Side-chain choices for a minibinder against bacterial dihydrofolate reductase

This site on bacterial dihydrofolate reductase posed a mixed chemical problem: hydrophobic side chains lay across its strands, bordered by loops and a short helix bearing acidic residues. A binder had to cover the nonpolar surface while accommodating the charges and backbone groups around it. All structures and binding effects here were model predictions, and experiments might show something different.

Target sequence: MRSLTSIVAVNRDGVIGRQNGLPWRLRSDMKFFREQTLDNVVIMGRKTFDSFGRGALPRRYNIVISSHFGLFPEGSDCQTATGVEDALFRATLAPRIYKESFVIGGATIYEQFAPFVDRYLITLVEKDVPDGDTFFNQEPLGDPDAWEIRPLISCPASEADEADFTTFEVLARNPELFRERRELAIERARIAASEGRAARTRSRGPKAAGGDASPTLF

Starting binder, 63 residues: MSSDRDYAFPKFIAKQAKRLGGLSPDEIYRRFSAFLSQGMSPREALEALLREVRRLRRRRRRR

In silico complex, binder last:
Amino acid sequence: MRSLTSIVAVNRDGVIGRQNGLPWRLRSDMKFFREQTLDNVVIMGRKTFDSFGRGALPRRYNIVISSHFGLFPEGSDCQTATGVEDALFRATLAPRIYKESFVIGGATIYEQFAPFVDRYLITLVEKDVPDGDTFFNQEPLGDPDAWEIRPLISCPASEADEADFTTFEVLARNPELFRERRELAIERARIAASEGRAARTRSRGPKAAGGDASPTLF
Amino acid sequence: MSSDRDYAFPKFIAKQAKRLGGLSPDEIYRRFSAFLSQGMSPREALEALLREVRRLRRRRRRR
């Protein structure tokens, strides 16, 4: 995995959400999101997946972190992962047409992937959201010796965009550190997946090894 | 504790500006606002602010 990007829209107070939805309507930022993620891997939590309301994002390889397995047909462009490391491993199994991987939320997912992400695409939205209930942790990006900030574009408010916004690219100055972390996490997940398959095929008696991993846990 | 010092900017930009240039949140806001008043777009103003912060870092390191 050459890089991992988190893509997020956030206001100056760190708000990214309100009541399981976006607290703004920004069609130009949605277009940017689509342009960046189209024909790539997208990694998300179950709440973010459910918020789309129509299943997986079209023309992307969707990975949803959930304890409920079997959400998607085998061989589809949608996969369920049990956690962060499993999601990273499954991203390496995507067909080669999917070149890059994007973490698309929510808040818990952004936080869990932070040790592995070497690139951020951040849209700063100039809208106050006093009843915002979901936040993006900005603290690590404040270290200029670790992160370089590059402003990309600004869009003024219009009928398509409720507020002014500016998009930034934030790059790790040492991306190799994050690549090494991802490689170790992927190897751990590969081993765990291999051991799980071996245990299921050697099952004896009343299916204790396979049957106890119920999809209703978590 | 940190919310009162993040005036016009997300915390990560303000924190970088402080670490590189020694700027307080009020100073960051004043410089950004001055660039906007000159007719800069928000992107241009942020680029200008980051250039100034890097220049201030060089001056601080040379003292």

The binder met the target mainly through its second and fourth helices. Below, residues numbered above 100 belong to the target, and the rest to the binder unless stated otherwise. Each candidate was made from, and compared with, the incumbent, meaning the best design up to that point.

1. Ala8→Leu + Gln16→Tyr ranked worse than the starting design. Ala8, in the first helix, had only grazed target Arg12 and Glu126. Gln16, in the second, had hydrogen-bonded to the backbone of Leu141 and Trp147 while resting against Gly142, Asp143, Pro144 and Ile149. A rigid tyrosine probably could not reproduce the amide's bonds, but the candidate had no reliable pose to confirm this.

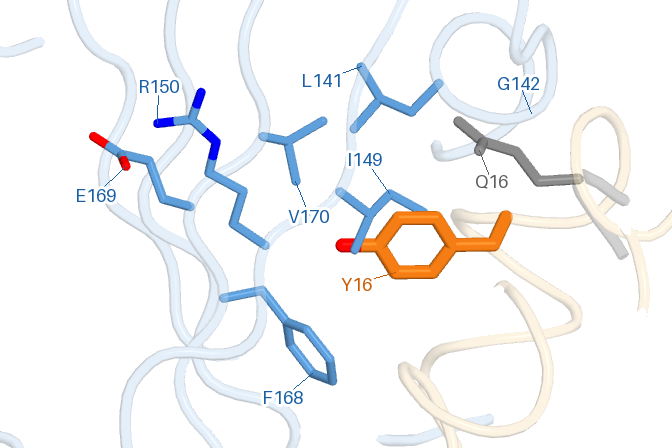
Gln16→Tyr is overlaid on the incumbent's pose near target Leu141, Gly142 and Ile149, with the old side chain gray, the new one orange and target residues blue. Each close-up shows one of several predicted models, with close polar atoms joined by dashes; the text goes by what most predictions agree on, which may be fewer bonds.

2. Ala8→Leu + Leu46→Phe gave a predicted loss. Leu46, in the fourth helix, had packed against Pro151 and Phe168 on the target's strands, whereas Ala8 lay at the fringe. Both substitutions added hydrophobic bulk. With the new contacts uncertain, the loss could not be assigned to either one.

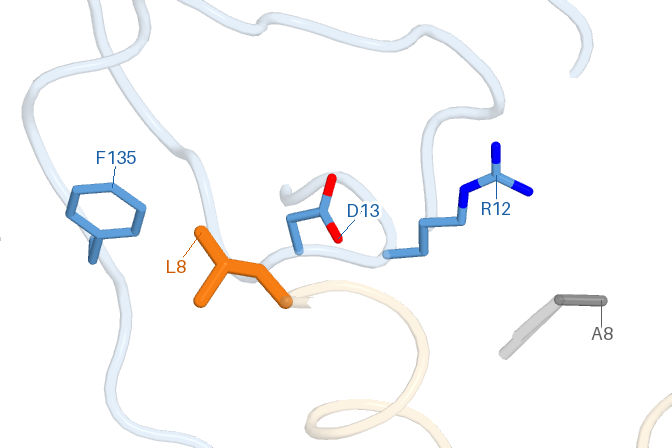
Ala8→Leu is superimposed on the incumbent's pose beside target Arg12, Asp13 and Phe135.

3. Phe12→Trp + Leu20→Arg was predicted to bind worse. Both sat in the second helix, where Phe12 had nestled among Ile122, Gln138, Leu141 and Ile149, and Leu20 had covered Pro144. The larger indole may have crowded that patch, or arginine may have made a poorer cover for proline. No dependable pose distinguished these explanations.

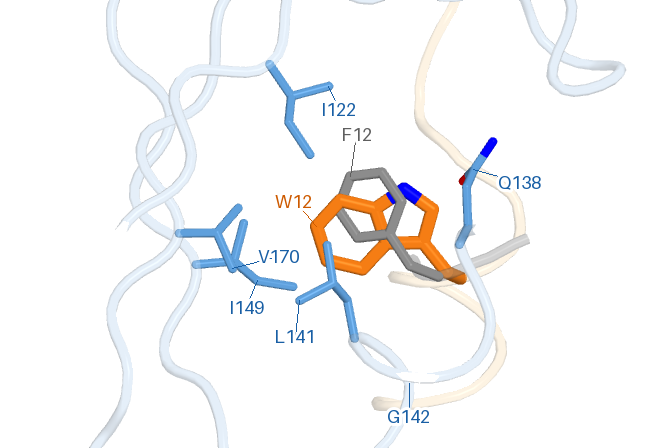
Phe12→Trp is shown among target Ile122, Gln138, Leu141 and Ile149.

4. Gln16→Tyr + Arg43→Lys ranked worse. Arg43, in the fourth helix, had lain against Pro151 and Leu152 and made a backbone hydrogen bond to Ser154. The candidate's placement was uncertain, but lysine preserved the charge and long aliphatic stem, so removing the Gln16 amide seemed the likelier cause.

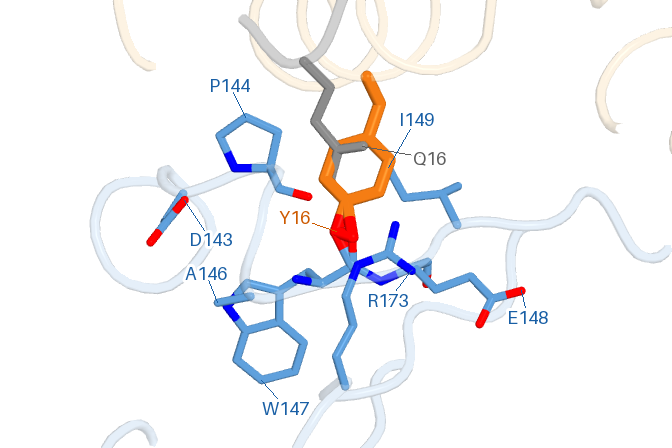
Gln16→Tyr appears beside target Asp143, Pro144, Trp147 and Ile149.

5. Lys15→Gln + Arg43→Ala brought a predicted loss. Lys15, in the second helix, had formed a salt bridge with Glu139, hydrogen-bonded to its backbone and touched Gly142. Glutamine lacked the charge for that bridge, and alanine lacked the length that had covered Pro151 and Leu152. Either could have mattered, and the new contacts remained unresolved.

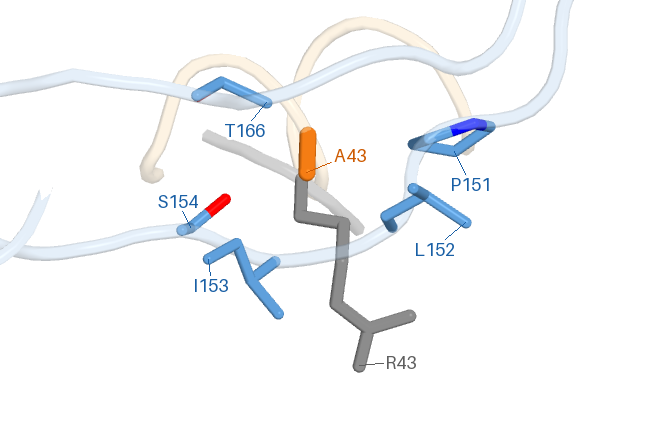
Arg43→Ala is drawn with target Pro151, Leu152 and Ser154.

6. With Phe12→Gln + Leu46→Glu, the candidate was predicted to bind worse. The original side chains had together covered Ile122, Leu141, Ile149, Pro151 and Phe168. No trustworthy pose emerged, but burying an amide and a carboxylate there would probably have stripped them of water with little compensation.

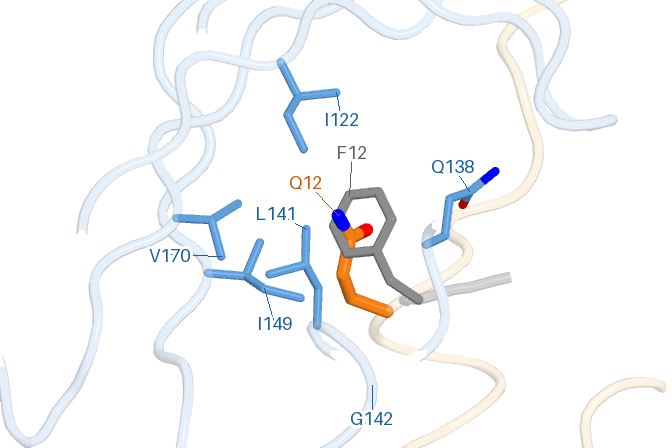
Phe12→Gln is laid onto the incumbent's pose among target Ile122, Leu141 and Ile149.

7. Pro42→Ala + Leu46→Gln ranked worse. Pro42, early in the fourth helix, had merely brushed Ser154 and Thr166, so it had little contact to lose. A polar glutamine facing Pro151 and Phe168 was a plausible cause, although proline might also have shaped the helix. The candidate could not be placed reliably.

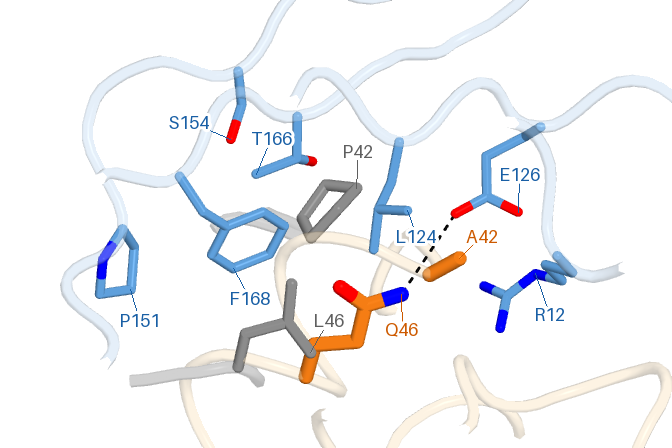
Pro42→Ala + Leu46→Gln is shown with target Pro151, Ser154, Thr166 and Phe168.

8. A predicted loss followed Lys15→Asn + Arg43→Phe, leaving the starting design as the incumbent. Short, neutral asparagine could not replace the salt bridge to Glu139, and phenylalanine put a rigid ring where a flexible chain had met Pro151 and Leu152. Without a clear pose, their effects could not be separated.

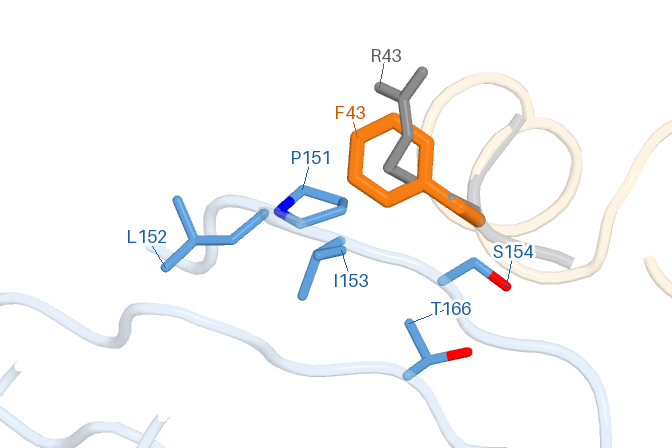
Arg43→Phe appears alongside target Pro151, Leu152 and Ile153.

9. Asp4→Glu + Pro42→Lys ranked better, and both substitutions were carried forward. Position 4, in the first helix, made no persistent target contact before or after. Where proline had skimmed Ser154 and Thr166, Lys42 formed salt bridges with Glu126 and Asp164. A long, positive side chain reaching these acidic residues was the likely source of the gain, though it was never tested alone.

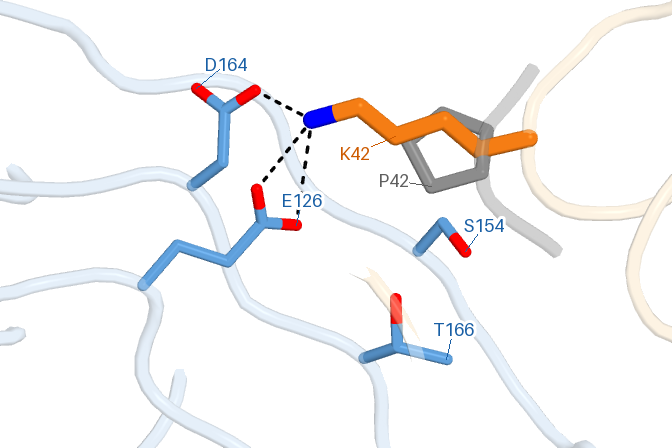
Pro42→Lys is drawn with target Glu126, Ser154, Asp164 and Thr166.

10. Asp6→Trp + Leu20→Met produced a large predicted loss against the new incumbent. Asp6, in the first helix, had made only glancing contact with target Arg12, and Leu20 had rested on Pro144. Tryptophan exchanged a negative charge for bulk, while methionine was more flexible than leucine. The modest old contacts did not explain so large a loss, and the new ones were uncertain.

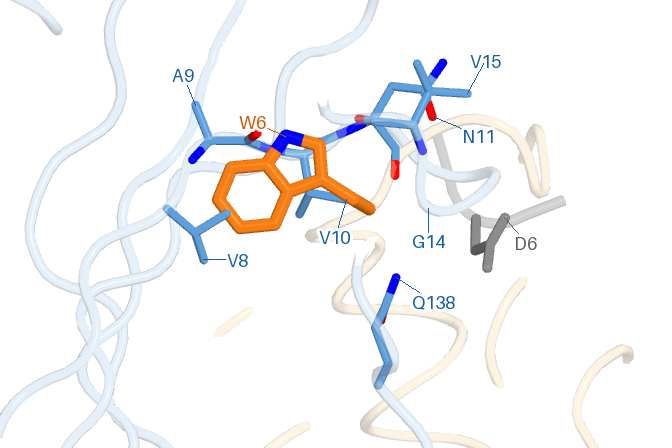
Asp6→Trp is overlaid on the incumbent's pose near target Val10, Asn11 and Gln138.

11. Arg43→Lys + Arg57→Asp was predicted to bind better and became the incumbent. Lys43 kept the packing against Pro151 and Leu152 but dropped the hydrogen bond that arginine had made to the Leu152 backbone in the previous incumbent. Arg57, late in the fourth helix, had formed a salt bridge with Asp145 and bonded to the Pro144 backbone, but it had also pressed against the positively charged Arg173. Asp57 made no lasting contact, and elsewhere Leu46 lost touch with Thr166. Relief of repulsion from Arg173 may have outweighed these losses, although neither substitution was isolated. The result also strengthened the suspicion against Tyr16 in candidate 4.

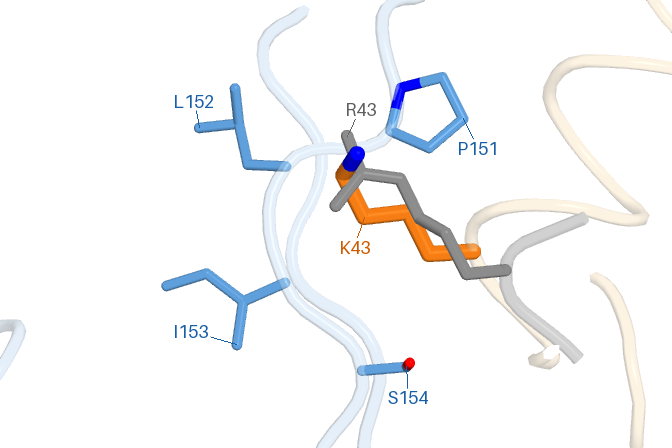
Arg43→Lys is shown beside target Pro151, Leu152, Ile153 and Ser154.

12. Lys15→Arg + Leu20→Met ranked far worse. Lys15 had held Glu139 through a salt bridge, packing and a hydrogen bond to its backbone, while Leu20 had covered Pro144. Both substitutions were chemically conservative, yet no reliable pose resulted. Met20 had now appeared in two large losses, suggesting that leucine's branched shape mattered, though arginine's broader head might also have fitted poorly.

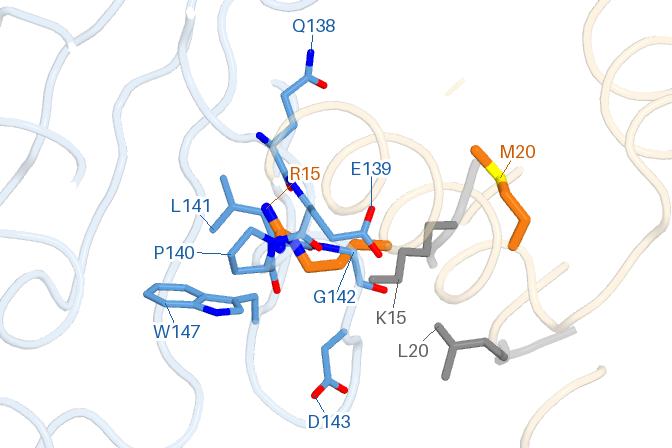
Lys15→Arg + Leu20→Met is superimposed on the incumbent's pose near target Glu139, Gly142 and Asp143.

13. Arg19→Lys + Leu46→Phe gave a predicted gain, and both entered the incumbent. In the second helix, Lys19 stayed against Pro144 but lost arginine's salt bridge to Asp143. Phe46 retained Pro151 and Phe168 and also reached Thr166, while Pro10 lost contact with Phe168. The aromatic ring plausibly covered the strands more fully, although Lys19 may have contributed. Phe46 had also appeared in candidate 2, so that loss perhaps reflected Leu8 or the different surrounding sequence.

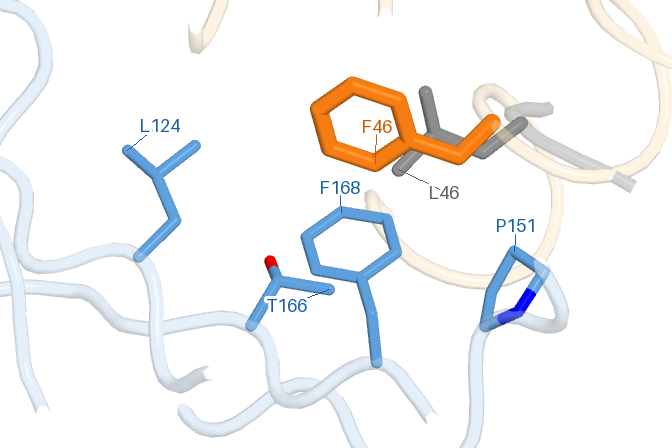
Leu46→Phe appears among target Leu124, Pro151, Thr166 and Phe168.

14. Phe12→Trp + Leu20→Arg was predicted to bind far worse. In this incumbent, Phe12 had touched Phe168 and Val170 as well as Ile122, Gln138, Leu141 and Ile149, which suggested little spare room for tryptophan. As in candidate 3, however, the leucine on Pro144 was replaced too, and the resulting pose was unresolved.

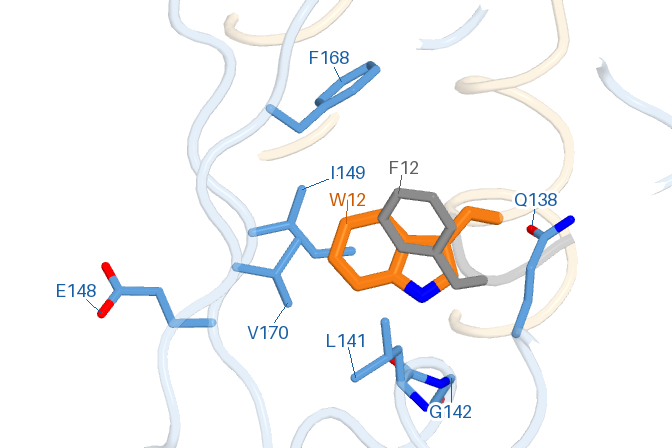
Phe12→Trp is laid onto the incumbent's pose among target Leu141, Ile149, Phe168 and Val170.

15. Leu20→Asp + Leu50→Val led to a large predicted loss. Leu20 had met Pro144, and Leu50, in the fourth helix, had packed against Ile149 and Pro151. Aspartate may have been repelled by Asp143 and Asp145 on either side of Pro144, and valine may have been too short to reach the strand. There was no dependable pose to check either inference.

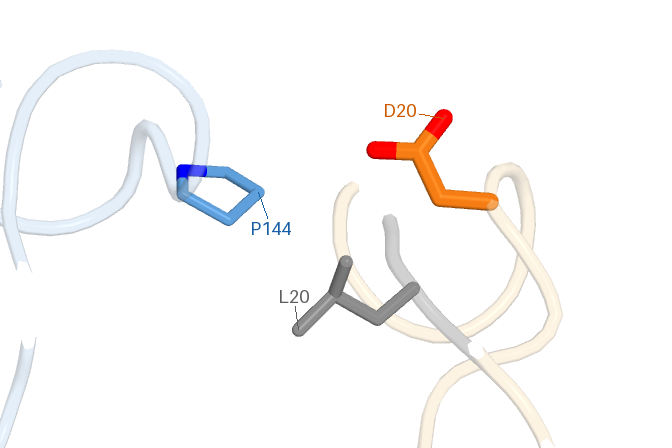
Leu20→Asp is overlaid on the incumbent's pose next to target Pro144.

16. Lys15→Glu + Glu47→Leu ranked far worse, so the incumbent stood. Lys15 had paired with Glu139, and Glu47, in the fourth helix, had leaned on Pro151. The new contacts were uncertain, but reversing the charge at position 15 probably turned attraction into repulsion. An additional cost from Leu47 could not be excluded.

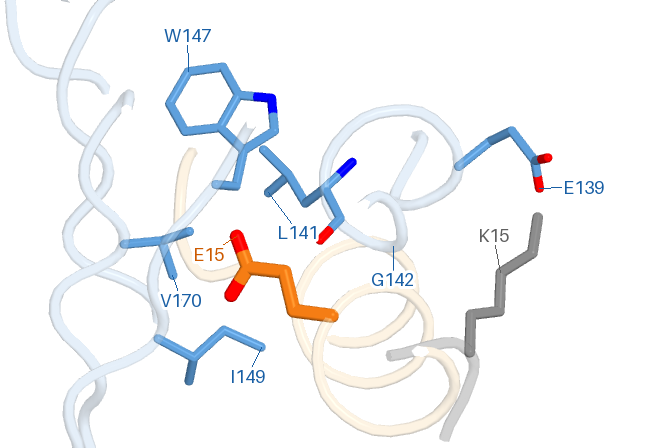
Lys15→Glu is superimposed on the incumbent's pose near target Glu139, Leu141 and Gly142.

The best design overall was candidate 13, which carried Asp4→Glu + Arg19→Lys + Pro42→Lys + Arg43→Lys + Leu46→Phe + Arg57→Asp. It ranked far better than the start, and its interface was predicted with confidence.

Final binder: MSSERDYAFPKFIAKQAKKLGGLSPDEIYRRFSAFLSQGMSKKEAFEALLREVRRLDRRRRRR

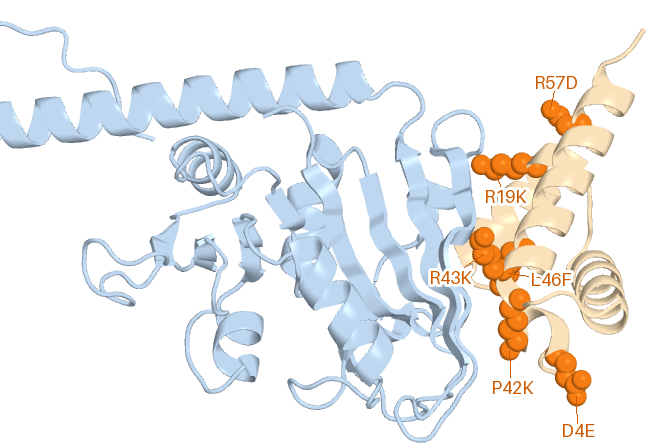
The final complex is shown with the target pale blue, the binder pale orange and the side chains that differ from the start as orange spheres.

For this target, the predictions favored a hydrophobic center. Phe12 occupied the patch around Ile122, Leu141, Ile149, Phe168 and Val170, while Phe46 covered Pro151, Thr166 and Phe168. Pro10, Ile13 and Leu50 extended that packing, and Leu20 and Lys19 rested on Pro144.

Around this center, the favored polar residues had specific partners: the Gln16 amide with the backbone of Leu141 and Trp147, Lys15 with Glu139, and Lys42 with Glu126 and Asp164. A long, flexible side chain at position 43 suited Pro151 and Leu152. Salt bridges were not equally valuable, since those to Asp143 and Asp145 disappeared in candidates that ranked better.

Because substitutions always came in pairs, the lessons for individual positions remained inferences. With that limit, the predictions favored keeping Phe12, Lys15, Gln16 and Leu20, and avoiding polar residues at positions 12 and 46, extra bulk at 12 and 16, negative charge at 15 and 20, and a positive charge at 57 beside the target's Arg173.